# Fitting an antibody Fv to a helix-turn-helix protein

This site posed a problem of mixed chemistry: hydrophobic side chains lay among acids, bases and exposed backbone, and burying polar groups costs energy unless they find new partners. The target was an HTH cro/C1-type domain-containing protein. Every structure and binding effect described here was computed, not measured.

Target sequence: MNIKNQTQDRQQILIDLYMQYLLNEITLGQLLAYLRKNILSMSQEQYANLVGISRRTLTDIEQDKGKLTQSVLDKVFKPLGLKAGLVPTHEHIVKKIIKPLE

Starting Fv: VH: EVQLVESGGGLVQPGGSLRLSCAASGFYFQVQAQNWVRQAPGKGLEWVGEISNKGDGTTTHYAESVKGRFTISRDDSKNSLYLQMNSLKTEDTAVYYCARQVKHKSVSGRISKWFDPWGQGTTVTVSS VL: DIVMTQTPLSLSVTPGQPASISCKSSQSVVDSEGNTYLNWVLQKPGQSPQRLIYEVSKRFSGVPDRFSGSGSGTDFTLKISRVEAEDVGVYYCMQLYSPATFGQGTKLEIK

A model of the two together, with the target as the first chain:
């Protein structure tokens, strides 16, 4: 099996999925659930233990329930190399940012 | 860009089977709930079923009129949604649409949901 | 199952005149956090359904401001302030609080 191709496929999936999140096609919870399951291959229980929260809290986050602090967001997304930050609300602005000048 | 394309419709006799496909492009459909909706000739929209992820599992739900006869599945490697229809009846005659369920959470924390896009539909005719 | 009941089922309207469509749900479509999962969908002749209104009253991009939605709990209304020829089609309310259900549809025609 070609390890380089698997790594490139995972990176492209992460990029495409993060693009969907930036374009408001998916929620933060949907992003987290997909990356946990398909990039990290971890159950909710395993991931909750990894990031130091309860399984119920992780389930609530993935279902977009309640409100989250920046501290919780940074904790939960750290294993994925992501942290809380500002994202433009308008799709056309996001599109201009992600397609740099050539 | 974001597109759903149904296929696999056709003419089939009562009691027969048919498998519909829905090919997604421009997004990973398995992240979001996906739905089948049908429309009998001259009639309104009728939800058929959904497939979605909940926790670590995949869940499906079906309209009572098709429960036990229809099965929704998906193939992550092909970015495709399927509807297996068994024991078909004449009342199953319809245009079948697949639709992506979008979930949005606003900055203020409000949640909304809607279907977008809808596919173009594929026609199933169940007739002797 | 949440039953969505639309009235009227058919409307014939002179261009420039208003139209109003009622939708009632058999149960609340509001969750414990106050989110209301009520949408309006338009199907123009010969086309697939398309999104129109979400969250009771919010228009999708490209939907003219002559379309307005209102209501709460179980009672909802779609209004068109001045009907135009391109507004012909069948209007459905739908809920997404539970697995989707649709109203019967309201066919809008021009006199």
């Amino acid at each position: 099996m070609n390890i380089k191709n698997q790594t490139q496929d995972r990176q492209q999936i992460l990029i495409d999925l993060y693009m969907q999140y930036l374009l408001n096609e998916i929620t933060l919870g949907q992003l987290l659930a997909y990356l946990r399951k398909n990039i990290l291959s971890m159950s909710q229980e395993q991931y909750a233990n990894l990031v130091g929260i309860s399984r119920r809290t992780l389930t609530d986050i993935e279902q977009d329930k309640g409100k989250l602090t920046q501290s919780v967001l940074d904790k939960v997304f750290k294993p994925l190399g992501l942290k809380a930050g500002l994202v433009p609300t308008h799709e056309h602005i996001v599109k201009k940012i992600i397609k740099p000048l050539e | 860009e974001v597109q759903l394309v149904e296929s696999g419709g056709g003419l089939v006799q009562p009691g027969g089977s048919l498998r519909l496909s829905c090919a997604a492009s421009g997004f990973y459909f398995q992240v979001q709930a996906q739905n089948w909706v049908r429309q009998a000739p001259g009639k309104g929209l009728e939800w058929v079923g959904e497939i979605s992820n909940k926790g670590d599992g995949t869940t499906t739900h079906y309209a009572e009129s098709v429960k036990g006869r229809f099965t929704i599945s998906r193939d992550d490697s092909k970015n495709s949604l399927y509807l297996q229809m068994n024991s078909l009846k004449t009342e199953d005659t319809a245009v079948y649409y697949c639709a992506r369920q979008v979930k949005h959470k606003s900055v203020s924390g409000r949640i909304s949901k809607w279907f977008d896009p809808w596919g173009q539909g594929t026609t199933v005719t169940v007739s002797s | 199952d949440i039953v969505m009941t639309q009235t009227p089922l058919s409307l014939s309207v002179t261009p420039g005149q208003p139209a109003s469509i009622s939708c009632k749900s058999s149960q609340s479509v509001v969750d414990s956090e106050g989110n209301t999962y009520l949408n309006w969908v338009l199907q123009k002749p010969g086309q697939s359904p398309q999104r129109l209104i979400y969250e009771v009253s919010k228009r999708f991009s490209g939907v003219p401001d002559r379309f307005s939605g209102s209501g709460s709990g179980t009672d909802f209304t779609l209004k068109i302030s001045r009907v135009e020829a391109e507004d012909v089609g069948v209007y459905y309310c739908m809920q997404l609080y539970s697995p989707a259900t649709f109203g019967q549809g309201t066919k809008l025609e021009i006199k």

Numbering is sequential along each chain. Binder residues carry VH or VL, and unprefixed residues belong to the target.

## CDR-H3 and the neighboring loops

The first variant was VH F27V/R100L/K105R/I111L. VH R100 had formed a salt bridge with E25, VH K105 had hydrogen-bonded to the D64 and G66 backbone, and VH F27 and VH I111 had grazed Q20 and D64, respectively. The prediction made this a likely major setback. No reliable pose emerged, though I suspected the loss of the charged partner for E25.

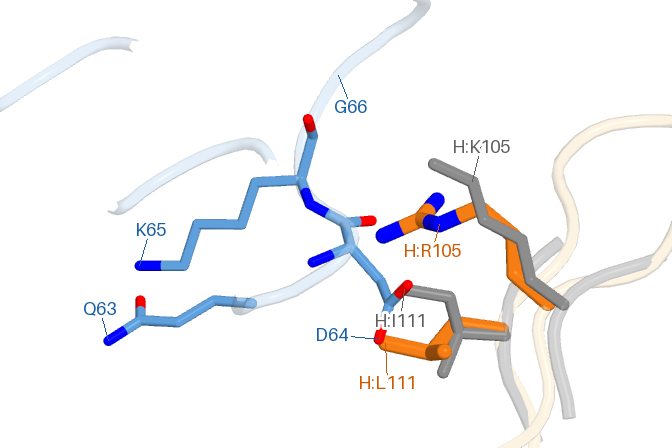
VH K105R/I111L overlaid on the earlier pose near D64 and G66, with old side chains gray, new ones orange and target residues blue. These views use one predicted model apiece and draw its polar contacts as dashes; only those that persist from model to model count as bonds in the text.

VH F27Y/V31Y/G55Y/G57Q enlarged four residues. VH V31 had packed against I26, Q30 and Y34, both glycines had brushed K37, and the phenylalanine had skimmed Q20. Against the working design, predicted binding was judged far worse. The Fv could not be placed confidently, perhaps because the added bulk crowded the interface.

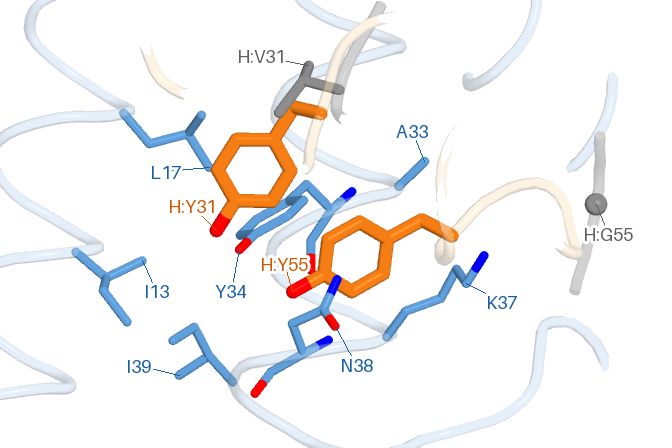
VH V31Y/G55Y overlaid on the earlier pose near Y34, K37 and N38.

In VH N53W/K54S/K103S/S108Y, the best-connected residue replaced was VH K103, which had paired with D64, lain against T27 and bonded to the Q63 backbone. I'd call this a heavy loser for predicted binding. The pose was uncertain, and the missing salt bridge was only one possible cause.

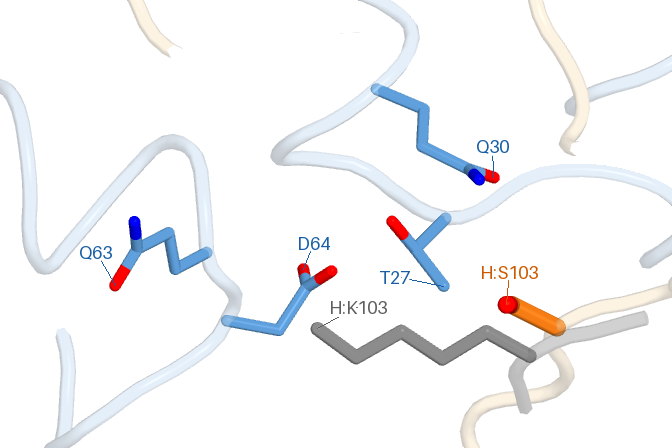
VH K103S with T27, Q63 and D64.

VH Y28F/Q32N/G57P came with VL E33R. VH Y28 had covered I13 and L17 and hydrogen-bonded to D16, while VH Q32 and VL E33 had bonded to the backbone of E25 and G66, respectively. A large setback was likely, by the computation. No dependable complex formed, plausibly because several hydrogen-bonding groups changed at once.

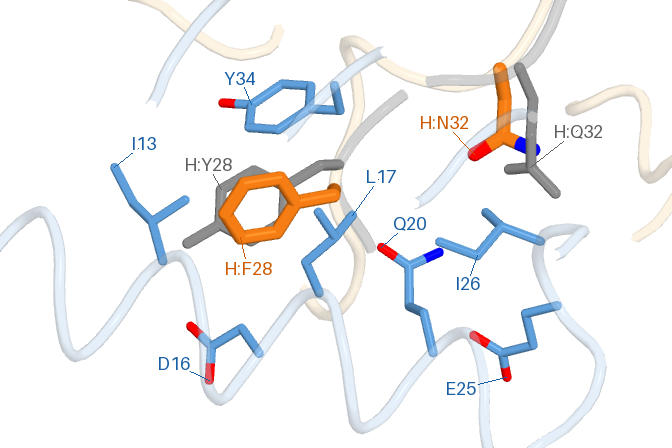
VH Y28F/Q32N with D16, L17, E25 and I26.

## CDR-H2, CDR-H3 and the charged patches

VH N53D/K105R changed an asparagine that had only grazed K37 and the lysine bonded to the D64 and G66 backbone. Its predicted binding was judged better, and it became the working design. VH D53 made a salt bridge with K37, the VH G55 backbone gained a hydrogen bond to that same residue, and VH R105 kept the old backbone bonds. The new charge pair seemed the likeliest reason, although neither mutation was tested alone.

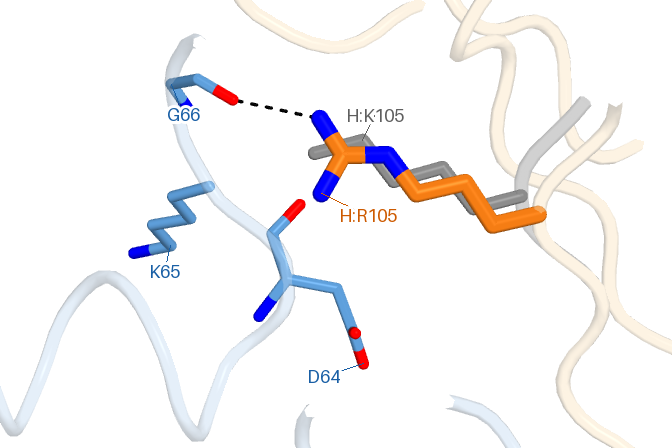
VH K105R with D64, K65 and G66.

VH Y28S/Q30R/D56R/H104I replaced the tyrosine on D16, a glutamine on Y34, an aspartate paired with R36 and a histidine on N24. I'd call it a loser by a wide predicted margin. There was no trustworthy pose, but an arginine facing R36 could have turned attraction into repulsion.

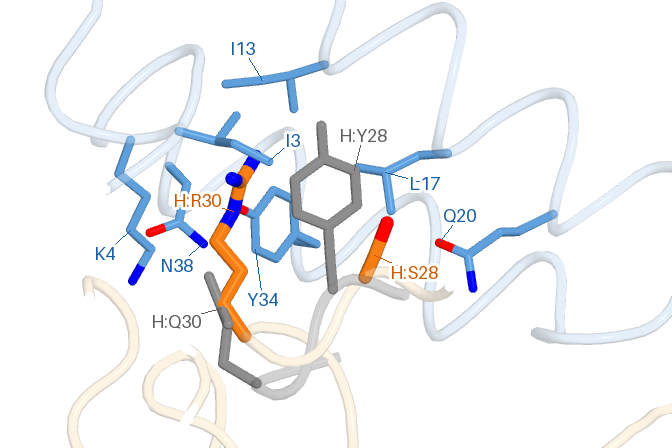
VH Y28S/Q30R overlaid on the earlier pose near I13, L17 and Y34.

VH R100Y/I111L altered the partner of E25 and the isoleucine beside D64. This was likely a severe setback for modelled binding. The complex was left unresolved. Tyrosine cannot replace arginine's charge, which offered an explanation, though the leucine could not yet be excluded.

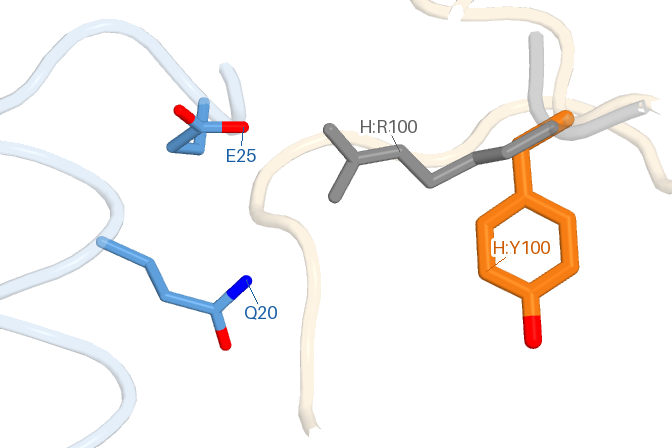
VH R100Y overlaid on the earlier pose near Q20 and E25.

## The helical face and its margins

VH Y28V/Q32L removed the side chains hydrogen-bonded to D16 and the E25 backbone. Compared with the working design, its computed binding was far worse. The valine still packed against D16, L17, Q20 and Y34, and the leucine against I26, but neither side chain could hydrogen-bond. CDR-H2 also lost its R36 salt bridge and its backbone bonds to R36 and K37, suggesting that the disturbance had spread.

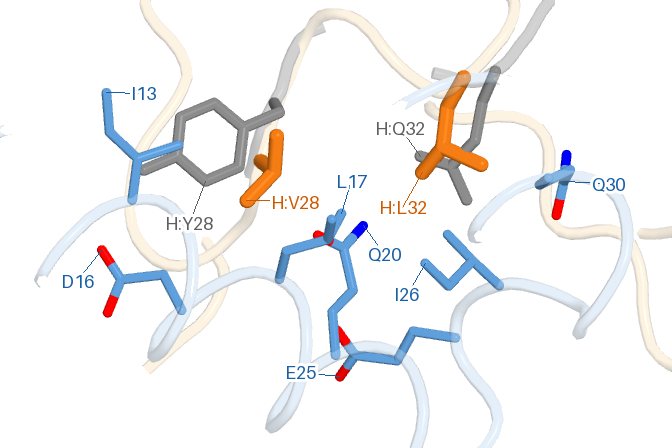
VH Y28V/Q32L with D16, Q20, E25 and I26.

Next came VH D56W/V107Q. The aspartate had paired with R36, nestled against S43 and bonded to the Q44 backbone, and the valine had rested on T89. I'd rate this a big loser in the prediction. No convincing pose remained, and a bulky neutral ring was probably a poor substitute for a small acid in such polar surroundings.

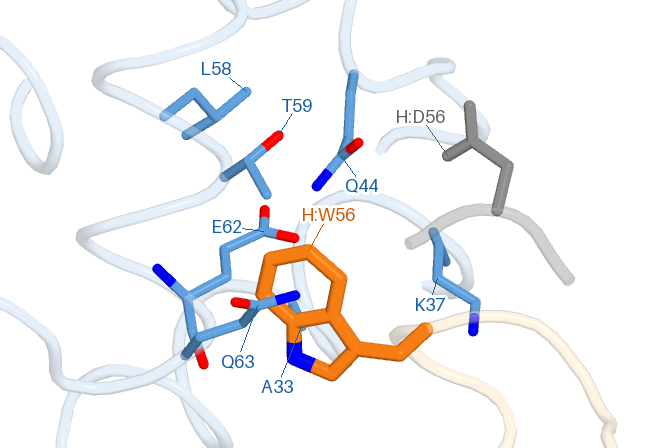
VH D56W overlaid on the earlier pose near K37 and Q44.

VH V31T with VL E33D modified the valine on I26, Q30 and Y34 and the glutamate reaching the G66 backbone. The calculation pointed to a major setback, with no settled pose. Threonine may have buried an unsatisfied hydroxyl, or the shorter acid may have sat poorly against the target loop.

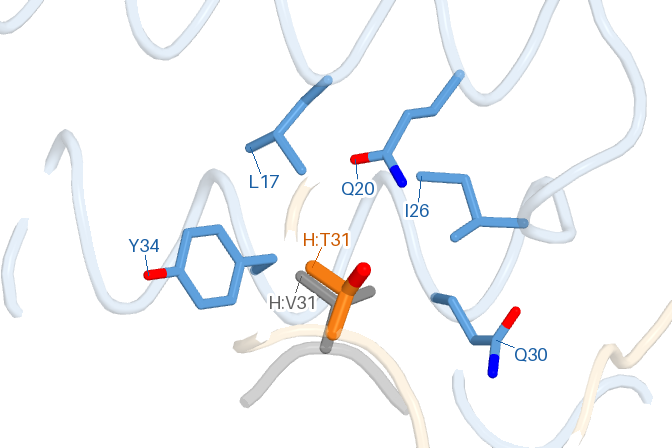
VH V31T with I26, Q30 and Y34.

## The target loops and the binder behind them

VH F29I/H104Q/I111L was combined with VL E33Y. VH F29 had made no lasting contact, VH H104 had leaned on N24, VH I111 had grazed D64, and VL E33 had bonded to G66. Predicted binding was judged better than the working design's, and all four mutations were kept.

VH Q104 added a hydrogen bond to the N24 backbone, VH L111 packed against D64, and VL Y33 lay on K65. The VH G26 backbone also reached Q20. Together these gains may have outweighed lost CDR-H3 bonds to the Q63 and G66 backbone. Tolerance of the leucine here implicated the loss of VH R100 in the earlier setbacks that included it.

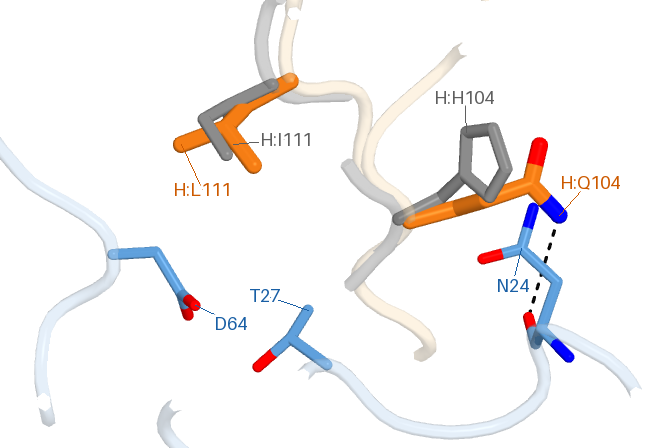
VH H104Q/I111L with N24, T27 and D64.

In VH Q32P/Q34M/W114F with VL L96A, only VH Q32 had steadily touched the target, at I26 and the E25 backbone. I'd call this a winner for predicted binding, and it became the working design. The proline merely brushed Q30, but VH Y28 gained packing on Y34, VH V31 gained it on Q30, and VH Q30 switched its hydrogen bond from Y34 to N38. Reshaping of CDR-H1 was plausible, though the contacts did not reveal which mutation helped.

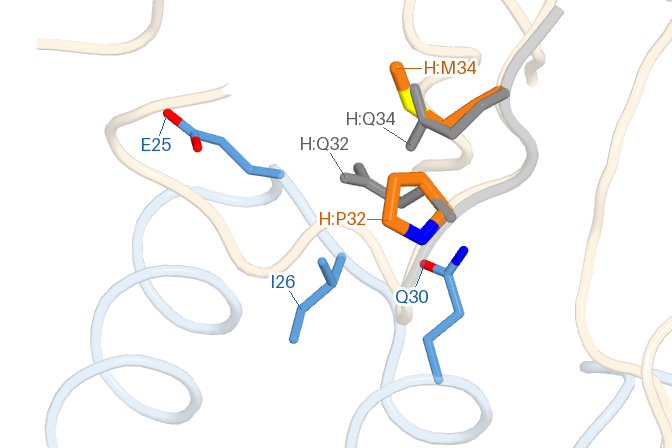
VH Q32P/Q34M with E25, I26 and Q30.

## The salt bridges on either side

VH D53K/G55S/D56L/R100Y replaced the partners of K37, of R36 and R55, and of E25, along with the glycine whose backbone bonded to R36 and K37. This was likely a large setback, according to the prediction. The Fv found no reliable placement, consistent with losing charge complementarity in two loops at once.

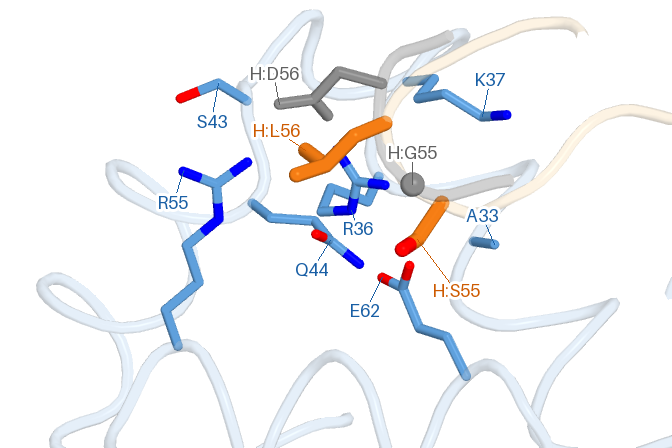
VH G55S/D56L overlaid on the earlier pose near R36, K37 and R55.

VH F27N/K103L/Q104L/V107R changed residues that had, in order, grazed Q20, paired with D64, bonded to N24 and rested on T89. Its modelled binding was judged far worse than the working design's. Without a credible pose, I could only infer that the leucines left D64 and N24 short of polar partners.

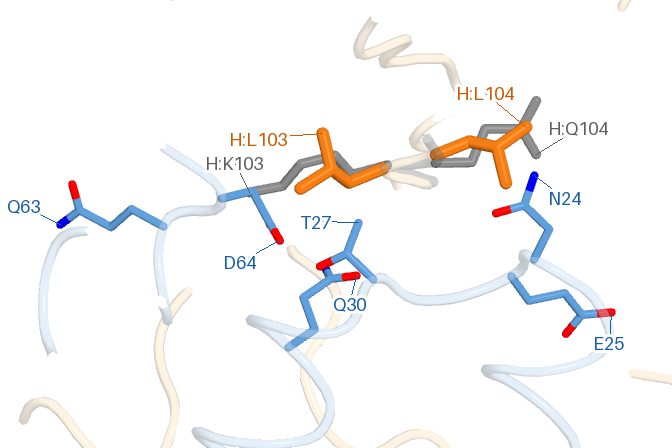
VH K103L/Q104L overlaid on the earlier pose near N24, T27 and D64.

## CDR-H1 against the helices

VH V31Y/Q104H/V107N with VL Y33E changed the valines on the I26 patch and T89, and restored the starting residues facing N24 and the K65 loop. I'd call it a heavy loser for computed binding. VH Y31 reached L17, Y34 and N38, while VH Y28 lost L17 and Y34 and VH Q30 lost its N38 bond. The larger ring seemed to displace its own neighbors, although packing on T89 and K65 also faded.

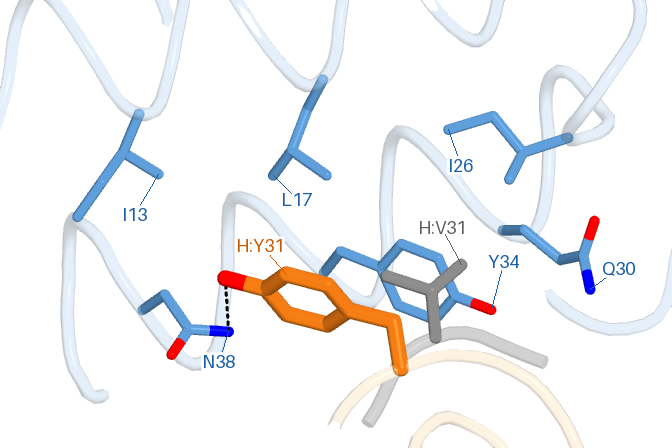
VH V31Y with L17, I26, Y34 and N38.

VH F27R/Y28F/V102L with VL Y33F altered light contacts with Q20 and E25 and stripped the hydroxyls from the tyrosines on D16 and K65. A major setback in predicted binding was likely. VH R27 gained a salt bridge to E25 and VH L102 packed there, but VH F28 lost the D16 hydrogen bond and the packing on L17 and Y34. Bonds to N38 and K37 also disappeared, and the new contacts apparently could not compensate.

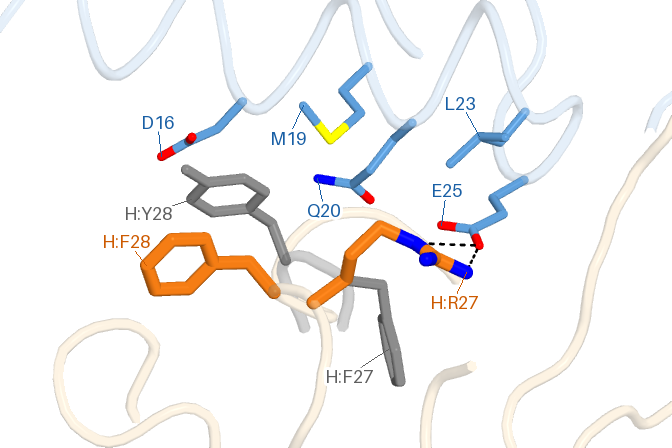
VH F27R/Y28F near D16, L23 and E25, with the old binder overlaid on the new pose.

VH Y28L/Q30W replaced the tyrosine on D16, L17 and Y34 and the glutamine bonded to N38. Against the working design, predicted binding was judged worse. The leucine packed on I13 and L17, while the tryptophan scarcely reached Y34. Hydrophobic surface probably failed to repay the lost side-chain hydrogen bonds.

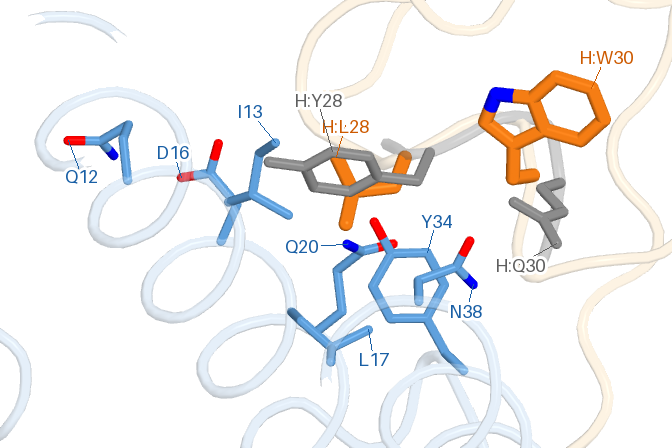
VH Y28L/Q30W with I13, L17, Y34 and N38.

## The whole interface

The best design, predicted to bind far better than the start, carried VH F29I/Q32P/Q34M/N53D/H104Q/K105R/I111L/W114F and VL E33Y/L96A.

Final Fv: VH: EVQLVESGGGLVQPGGSLRLSCAASGFYIQVPAMNWVRQAPGKGLEWVGEISDKGDGTTTHYAESVKGRFTISRDDSKNSLYLQMNSLKTEDTAVYYCARQVKQRSVSGRLSKFFDPWGQGTTVTVSS VL: DIVMTQTPLSLSVTPGQPASISCKSSQSVVDSYGNTYLNWVLQKPGQSPQRLIYEVSKRFSGVPDRFSGSGSGTDFTLKISRVEAEDVGVYYCMQAYSPATFGQGTKLEIK

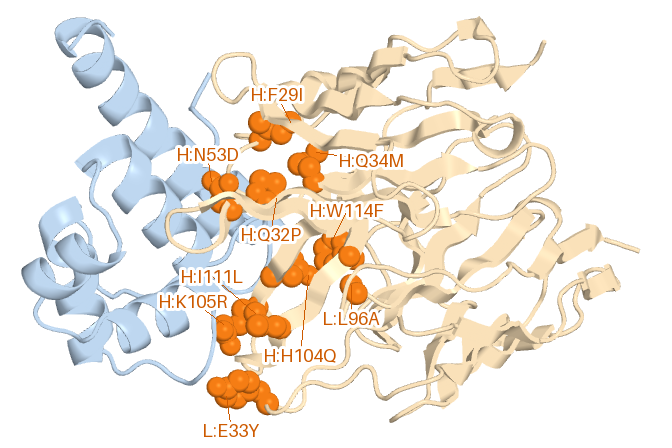
The final complex, with the target pale blue, the binder pale orange and side chains that differ from the start as orange spheres.

The predictions favored matched charges: acids at VH 53 and VH 56 facing K37, R36 and R55, and bases at VH 100 and VH 103 facing E25 and D64. On the helices they favored tyrosine at VH 28, which both packed and bonded to D16, glutamine at VH 30 for N38, a compact valine at VH 31 and glycine at VH 55. Along the target loops, VH Q104 and VH R105 supplied hydrogen bonds, while VH V107, VH L111 and VL Y33 supplied packing.

Because mutations always came in groups, these individual preferences remained inferences. Taken together, the predictions argued against removing or reversing the paired charges, enlarging VH 31 or VH 55, and trading the hydrogen-bonding ring at VH 28 for a purely hydrophobic side chain.